# Side-chain swaps in a nanobody against 1,2-phenylacetyl-CoA epoxidase subunit D

The target is subunit D of bacterial 1,2-phenylacetyl-CoA epoxidase.

Target sequence: MNTVEDVRDALREVLDPEYPISLVDLGLIRGIEVKGSKAEIKLTYTCMGCPAMDMIQDDVRDRILEMDGIDEVDIEVVWETWSRKDITPLGKKRLKEVGVV

Starting nanobody, numbered sequentially rather than by an antibody scheme: EVQLVESGGGLVQPGGSLTLSCAASGSISSGTIVAWYRQAPGKKRELVAGIYGGGYTLYMDSVKGRFTISRDNAKNSVYLQMNSLRAEDTAVYYCAAFDYSRRLGYEFYWGQGTLVTVSS

Backbone model:
């Protein structure tokens, strides 16, 4: 049986193309629920209307459907503003180490 | 330990073309994200193009339609075809590889860079 933390751990493997850290550390994951074999994910974006939004959703769906015991993924895009303050301390540390920020 | 070696840079006229190559040595999986970044003098390093596991590609707006990233898994190499080059494309171009694993966490590898100069 999958937990919210199992889903969150899987999402750490989905990296953002412009900020080479996971969606988790970038602060784009705004909610996770697991209802049996269904994962429900609330996702926001670093920029509105970017073509990367569709790619990120596809990557999330593909990764979560690889989990044993998950056969359905629902992604809700939420209207929560993202800013650099949403990046986790680990994410900030990694971005500084690679020189991208 | 992975080493990335870029090649193919040089001097080219505006409107010209170059192909950059990035050869990886060592243990790099076909699922590793590989990207090209560039850094012009006095500017921050910026993403140009990336290729993900499964072959998904991403380009920044200023290079769309002019640059093409591709991957040859048999040669453990990634290429950047640059067409219709402009003066603003002048920069040092870096190949980078990114991965995350449960065992090691984040892994970042950078090449030493290859200079592209677009000038009359």
């Amino acid at each position: 049986m999958n937990t919210v933390e199992d889903v969150r751990d899987a999402l750490r493997e989905v990296l953002d193309p412009e900020y080479p850290i996971s969606l988790v550390d970038l602060g784009l994951i705004r909610g996770i629920e697991v209802k049996g074999s269904k994962a429900e994910i609330k996702l926001t974006y670093t920029c509105m209307g970017c073509p990367a939004m569709d790619m990120i959703q596809d990557d999330v769906r593909d990764r979560i459907l690889e989990m044993d015991g998950i056969d359905e993924v629902d992604i809700e895009v939420v209207w929560e503003t993202w800013s650099r303050k949403d990046i986790t301390p680990l994410g900030k540390k990694r971005l500084k180490e690679v020189g991208v920020v | 330990e992975v080493q990335l070696v870029e090649s193919g840079g040089g001097l080219v006229q505006p409107g010209g073309s170059l192909t950059l190559s990035c050869a990886a040595s060592g243990s790099i999986s076909s699922g590793t994200i590989v990207a090209w970044y560039r850094q012009a003098p006095g500017k921050k390093r910026e993403l140009v193009a990336g290729i993900y596991g499964g072959g998904y590609t991403l380009y920044m707006d200023s290079v769309k339609g002019r640059f093409t990233i591709s991957r040859d898994n048999a040669k453990n190499s990634v290429y950047l075809q640059m067409n219709s080059l402009r003066a603003e494309d002048t920069a040092v171009y870096y190949c980078a590889a990114f991965d995350y694993s449960r065992r090691l966490g984040y892994e970042f590898y950078w090449g030493q860079g290859t200079l592209v100069t677009v000038s009359s």

All structures and changes in binding described here are computed predictions, not laboratory measurements.

## Design 1: F108V

The swap F108V, in the binder's CDR3 loop, is predicted to be harmful. Valine is hydrophobic like phenylalanine, but it is shorter and has no flat ring. Neither this design nor the start can be placed reliably on the target, so contacts cannot explain the difference. The start remains the working design.

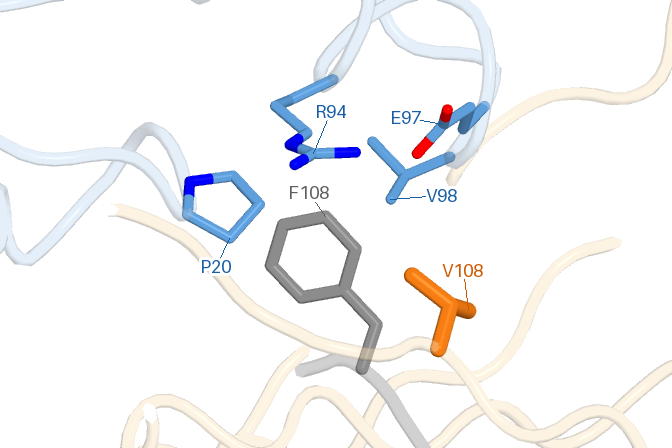
F108V near target residues P20, R94, E97 and V98, with the old side chain in gray, the new one in orange and the target's residues in blue. In every panel, a dashed line is a polar contact in that particular model; the discussion ignores those that don't recur across predictions.

## Design 2: Y106K

Y106K, also in CDR3, is predicted to be harmful. An aromatic ring with a hydroxyl gives way to a flexible, positively charged chain. The binding position is uncertain before and after, so no particular interaction can be blamed.

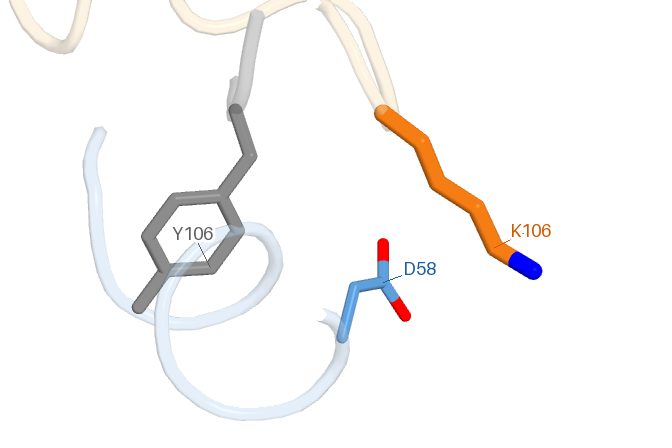
Y106K beside the target's D58, with the old binder laid onto the new pose.

## Design 3: G53S and R102E

Together, G53S in CDR2 and R102E in CDR3 are predicted to be helpful. The binder now takes up a credible position, in which S53 grazes the target's D59 and E102 lies close to the target's D9.

These contacts do not explain the gain: one is marginal, and the other brings two negative charges together. Neither swap can take the credit alone, and both enter the working design.

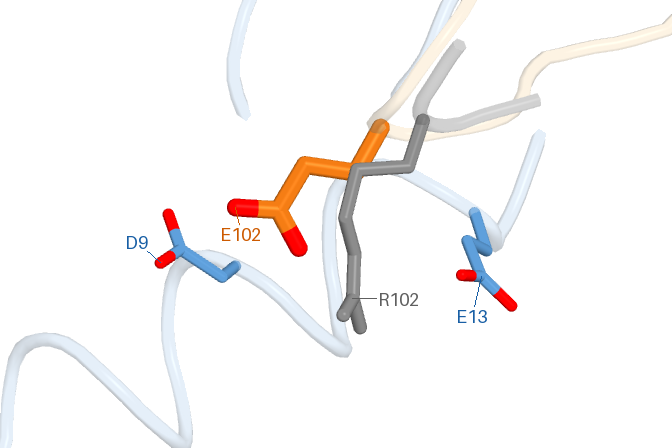
R102E with the target's D9 and E13.

## Design 4: S53G and Y100R

Reverting with S53G while adding Y100R in CDR3 is predicted to be harmful. In the working design, Y100 rests against the target's helical residues R12 and E13, and S53 brushes the target's D59. The variant has no dependable placement. Losing the ring may matter, as may glycine's extra backbone freedom, but the two effects cannot be separated.

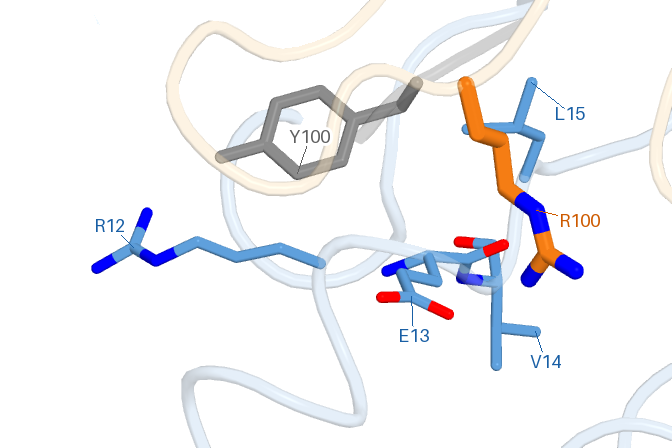
Y100R overlaid on the earlier pose, near target residues R12, E13, V14 and L15.

## Design 5: F98K and F108K

Two CDR3 swaps, F98K and F108K, are jointly predicted to be very harmful. Both phenylalanines lie against the target's V98, with F98 also reaching the target's P20 and F108 its R94. With lysines, no convincing complex emerges. Charged side chains probably cover this largely nonpolar patch poorly, and R94 may repel them.

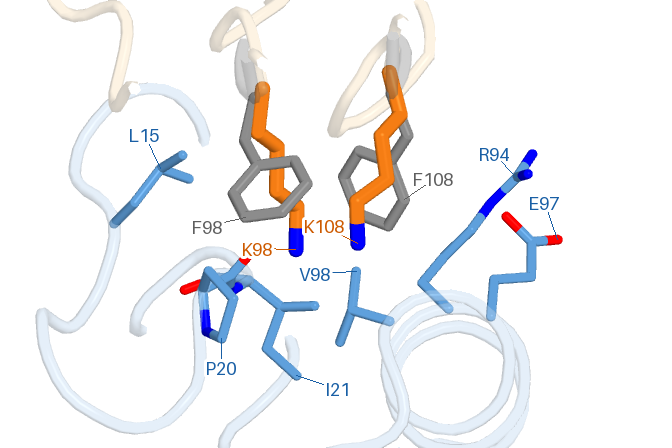
F98K and F108K on the earlier pose, with target residues including P20, R94 and V98.

## Design 6: Y56A and Y100R

Y56A in CDR2, combined with Y100R, is predicted to be harmless, leaving the design about level. Y56 touches the target's A52 and M55, whereas alanine keeps only M55. R100 gives up the target's R12, but still lies against E13, hydrogen-bonds to its backbone and forms a salt bridge with the target's D59.

The whole binder also shifts. Its Y37 gains a hydrogen bond to the backbone of the target's P17, and its L47 meets P17 and E18. Meanwhile, binder I33 leaves the target's L15, and binder Y52 loses its packing and backbone hydrogen bond with P17. Gains and losses appear to cancel, and neither swap is kept.

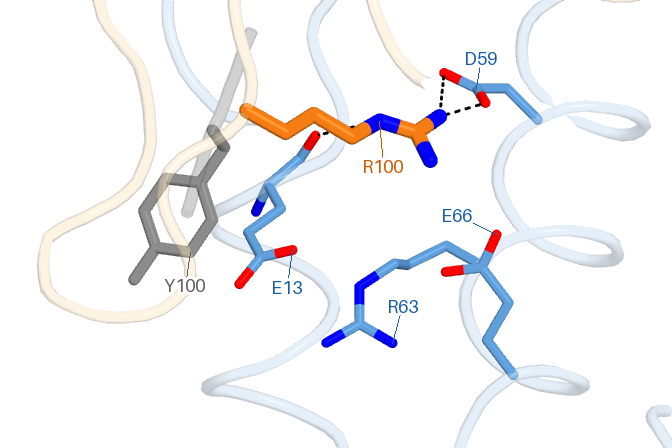
Y100R among target residues E13, D59, R63 and E66, with the old binder laid onto the new pose.

## Design 7: Y56M and F108L

The pairing of Y56M with F108L is predicted to be strongly harmful. It removes one ring from the target's A52 and M55 and another from its R94 and V98, leaving the binder's position unresolved. Both replacements are hydrophobic, which suggests that hydrophobicity alone is insufficient at one or both sites.

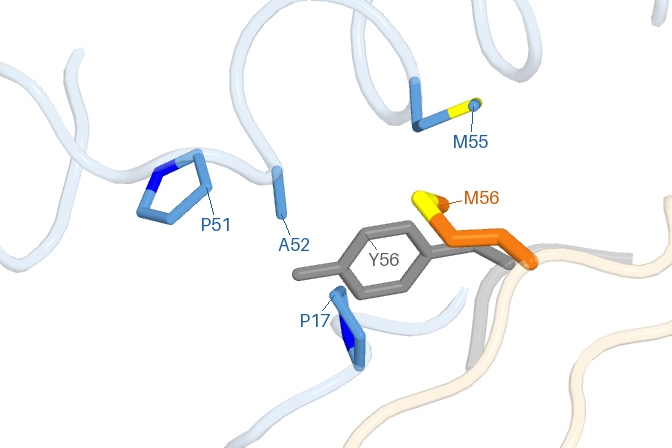
Y56M superimposed on the earlier pose, beside the target's P17, P51, A52 and M55.

## Design 8: F108K

On its own, F108K is predicted to be harmful. The ring covering the target's R94 and V98 is gone, and the lysine variant cannot be placed with confidence. The penalty is smaller than in design 5, which implies that F98K adds damage of its own there.

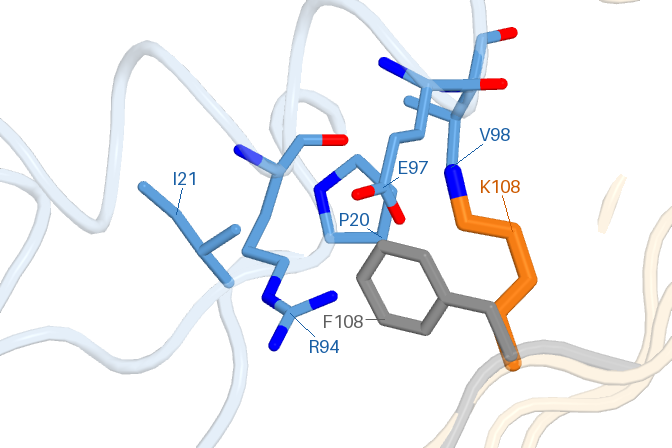
F108K on the earlier pose, near the target's P20, I21, R94, E97 and V98.

## Design 9: Y100W

Enlarging a CDR3 ring with Y100W is predicted to be very harmful. Tyrosine fits against the target's R12 and E13, while tryptophan yields no reliable arrangement. Its bulkier double ring may sit badly on this helix, so being aromatic does not seem to be enough.

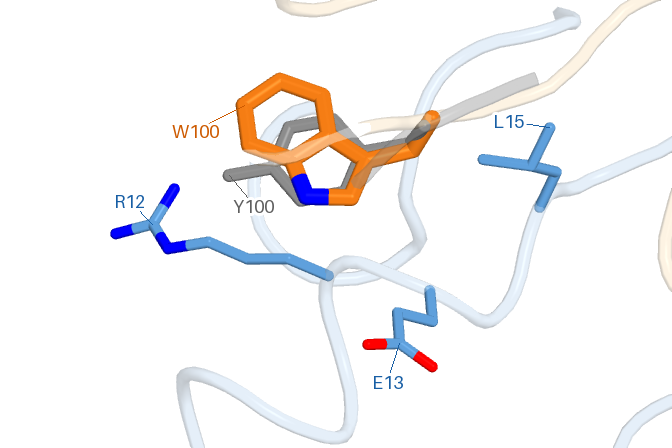
Y100W with target residues R12, E13 and L15.

## Design 10: Y100E

Y100E is predicted to be severely harmful. Tyrosine's contacts with the target's R12 and E13 give way to an uncertain placement. Glutamate could in principle pair with R12, but the target's E13 and D59 make the neighborhood acidic. Repulsion would fit with arginine being tolerated here in design 6, although that involves a second swap and a shifted binder.

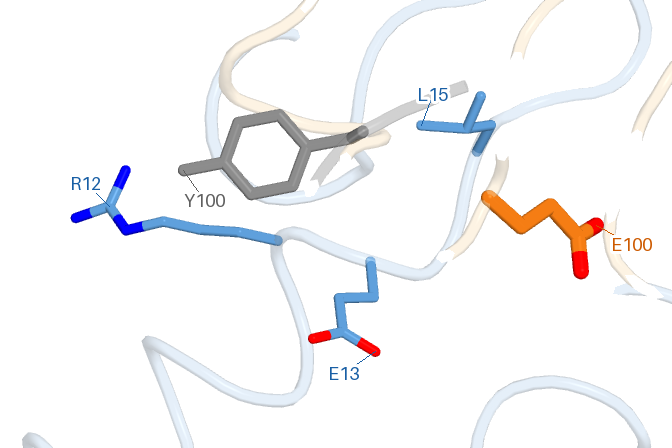
Y100E overlaid on the earlier pose, next to the target's R12, E13 and L15.

## Design 11: F98L

The single swap F98L is predicted to be highly harmful. The binder's F98 spans the target's P20 and V98, and with leucine the complex is no longer well defined. Aromatic faces often stack well on proline, and leucine probably lacks the reach and flat surface to cover both residues.

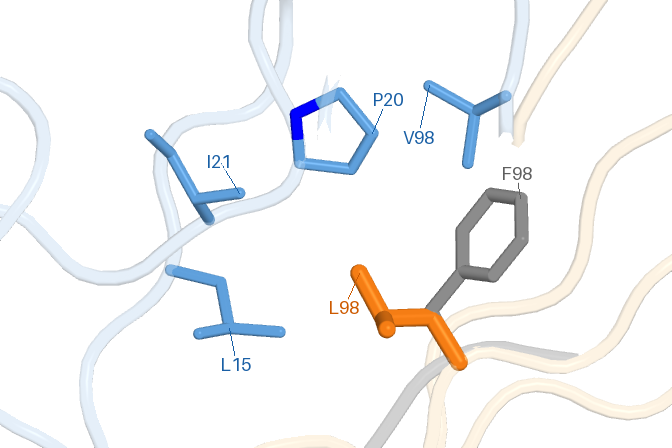
F98L on the earlier pose, among target residues L15, P20, I21 and V98.

## Design 12: Y100F and Y106F

Removing two hydroxyls, through Y100F and Y106F, is predicted to be very harmful. In the working design, Y106 nestles among the target's I21, S22, D25, L90 and R94. It hydrogen-bonds to D25 and to both the side chain and backbone of S22. Y100 simply leans on the target's R12 and E13.

The variant has no trustworthy placement. Loss of the Y106 hydrogen bonds is the likelier cause, though the paired swaps leave that unproven.

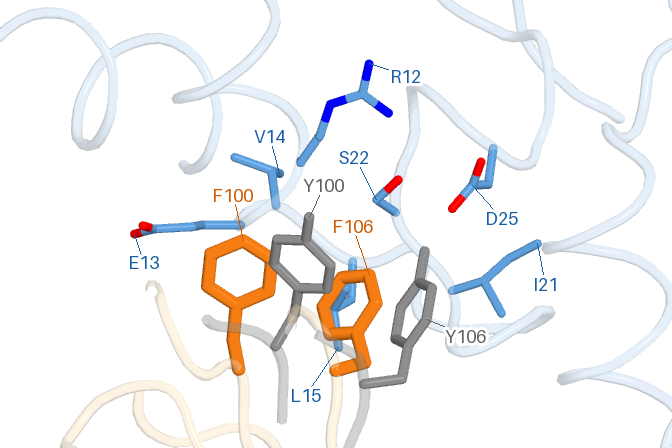
Y100F and Y106F on the earlier pose, with target residues including R12, E13, S22 and D25.

## Design 13: V34L and F98L

V34L in CDR1, together with F98L, is predicted to be strongly harmful. V34 has no lasting contact with the target, whereas F98 covers the target's P20 and V98. Where the variant sits is unclear. F98L is already very damaging alone, and the larger side chain at binder position 34 offers no evident rescue.

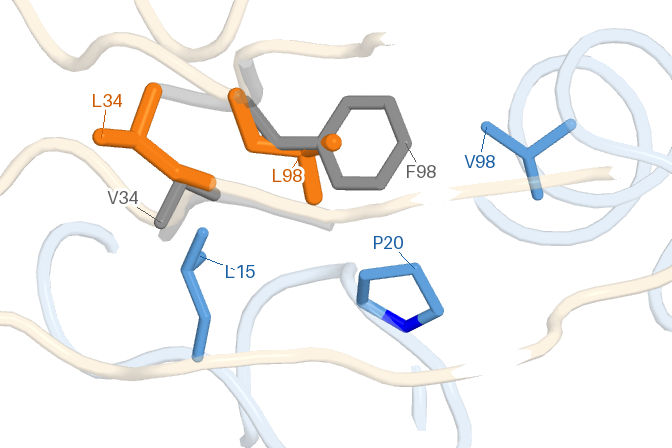
V34L and F98L superimposed on the earlier pose, with the target's L15, P20 and V98.

## Design 14: F108N

F108N is predicted to be severely harmful. A short polar amide replaces the ring lying on the target's R94 and V98, and the binder loses its defined position. Since valine and lysine also fare poorly here, the site probably needs a broad nonpolar surface that can reach both target residues.

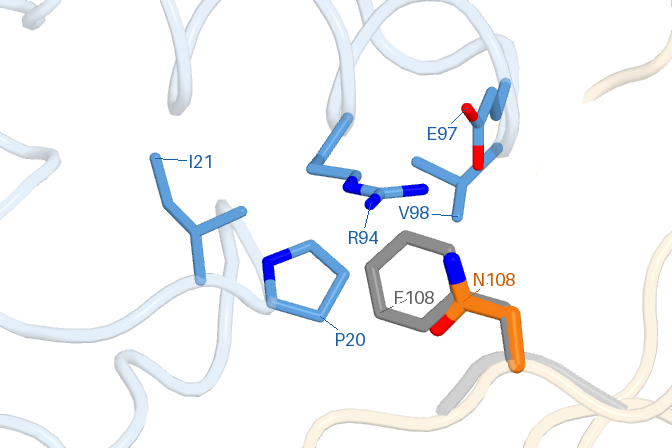
F108N on the earlier pose, near target residues P20, I21, R94, E97 and V98.

## Design 15: G31M

In CDR1, G31M is predicted to be very helpful. Neither glycine nor methionine makes a persistent contact with the target. The new contacts come from neighboring binder residues: T32 now rests on the target's L15, and I33 gains the target's P20.

The effect therefore seems indirect. Glycine allows many backbone shapes, and replacing it may settle the loop into one that presents these neighbors better. G31M joins G53S and R102E in the working design.

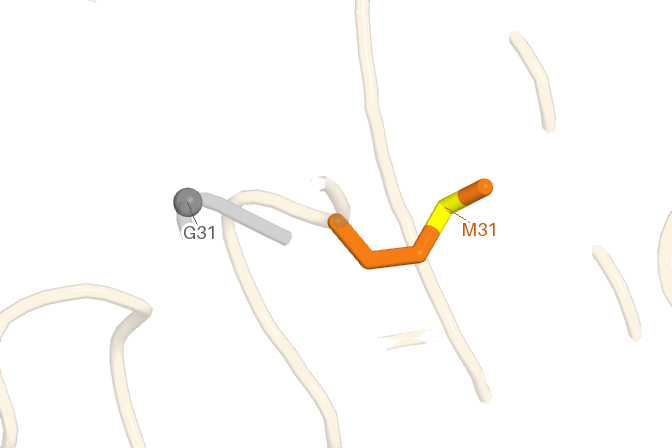
G31M with the old binder laid onto the new pose and no target residue close enough to be drawn.

## Design 16: Y56F and E102A

Combining Y56F with E102A is predicted to be harmless, with little net change from the new working design. F56 retains tyrosine's contacts with the target's A52 and M55 and adds P51, so the hydroxyl looks dispensable on this nonpolar patch. A102 removes the negative charge near the target's D9 and only skims its E13.

That relief brings no overall gain, either because the repulsion is minor or because the swaps offset each other. Neither is carried forward.

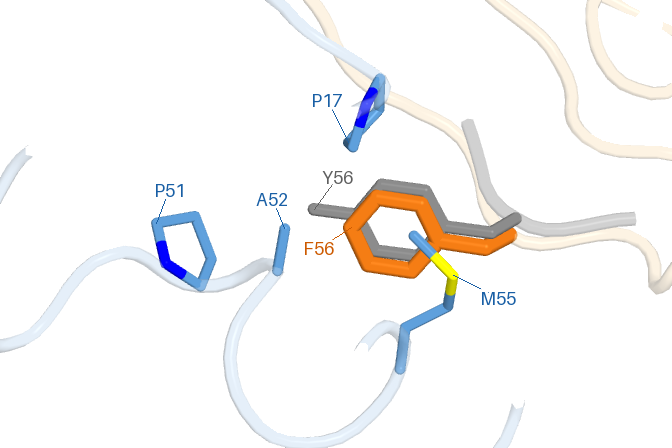
Y56F with target residues P17, P51, A52 and M55.

## Design 17: Y52W and Y106N

Y52W in CDR2 and Y106N in CDR3 are together predicted to be highly harmful. Y52 hydrogen-bonds to the backbone of the target's L15 and lies against its P17 and M55. Y106 bonds to the target's S22 and D25 while contacting I21, L90 and R94.

No reliable complex remains. Tryptophan may crowd the first site, and asparagine is probably too short to fill the second, but the share of each swap is unknown.

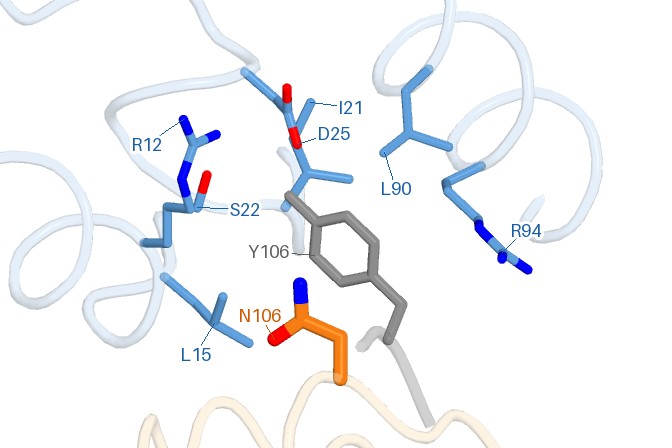
Y106N on the earlier pose, with target residues including I21, S22, D25, L90 and R94.

## Design 18: I33K

The CDR1 swap I33K is predicted to be very harmful. Isoleucine sits against the target's L15 and P20, whereas lysine instead hydrogen-bonds to the backbone of the target's P17 and E18. These bonds apparently cannot repay the lost hydrophobic packing and the cost of drawing a charge away from water. The swap is not kept.

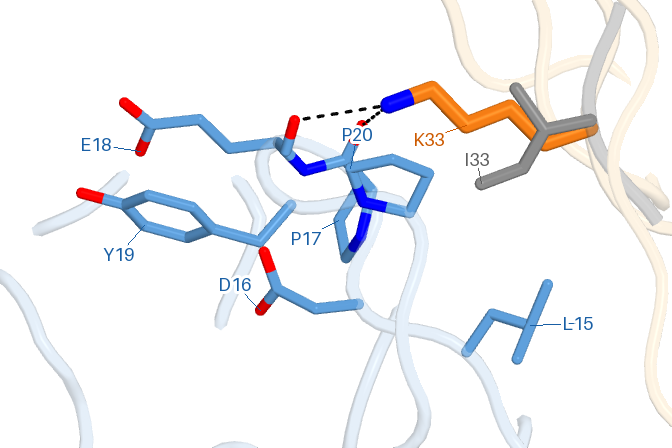
I33K beside the target's residues L15 through P20.

## The design with G31M, G53S and R102E

The best of the series is design 15, which carries G31M, G53S and R102E. It is predicted to bind far better than the start, although its modelled interface is only moderately confident.

Final sequence: EVQLVESGGGLVQPGGSLTLSCAASGSISSMTIVAWYRQAPGKKRELVAGIYSGGYTLYMDSVKGRFTISRDNAKNSVYLQMNSLRAEDTAVYYCAAFDYSERLGYEFYWGQGTLVTVSS

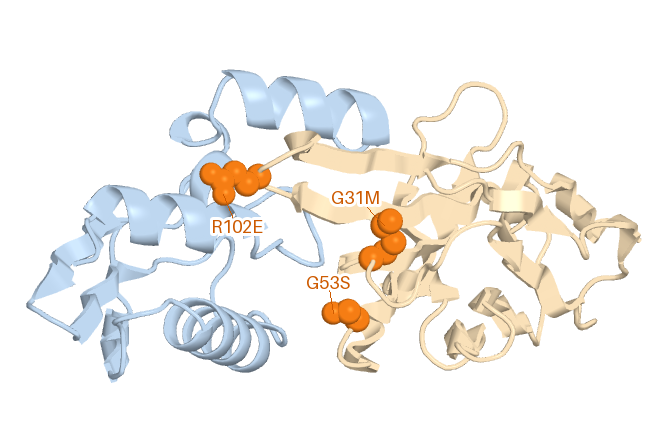
The whole final complex, with the target in pale blue, the binder in pale orange and the side chains from G31M, G53S and R102E as orange spheres.

## What this target wants from a binder

The predictions favor aromatic side chains in CDR3. Binder positions 98 and 108 do best with phenylalanine, covering the target's P20, R94 and V98, and the binder's framework residues Y37 and W110 also meet V98. Tyrosine is favored at binder position 106, where it combines packing with hydrogen bonds to the target's S22 and D25. Tyrosine also suits position 100, against the target's R12 and E13, while arginine is tolerated there only alongside Y56A.

In CDR1, the predictions favor methionine over glycine at position 31 and a hydrophobic side chain at 33, with T32 and I33 covering the target's L15 and P20 between them. In CDR2, Y52 and L58 meet the target's P17, though neither is tested alone. Binder position 56, on the target's M55, appears more permissive. S53 and E102 are favored as a pair, for reasons their contacts leave open.

The changes predicted to weaken binding, and so best avoided, are shrinking or charging the two phenylalanines, placing lysine at binder position 33 or 106, placing tryptophan or glutamate at 100, and stripping the hydroxyls from Y100 and Y106 together.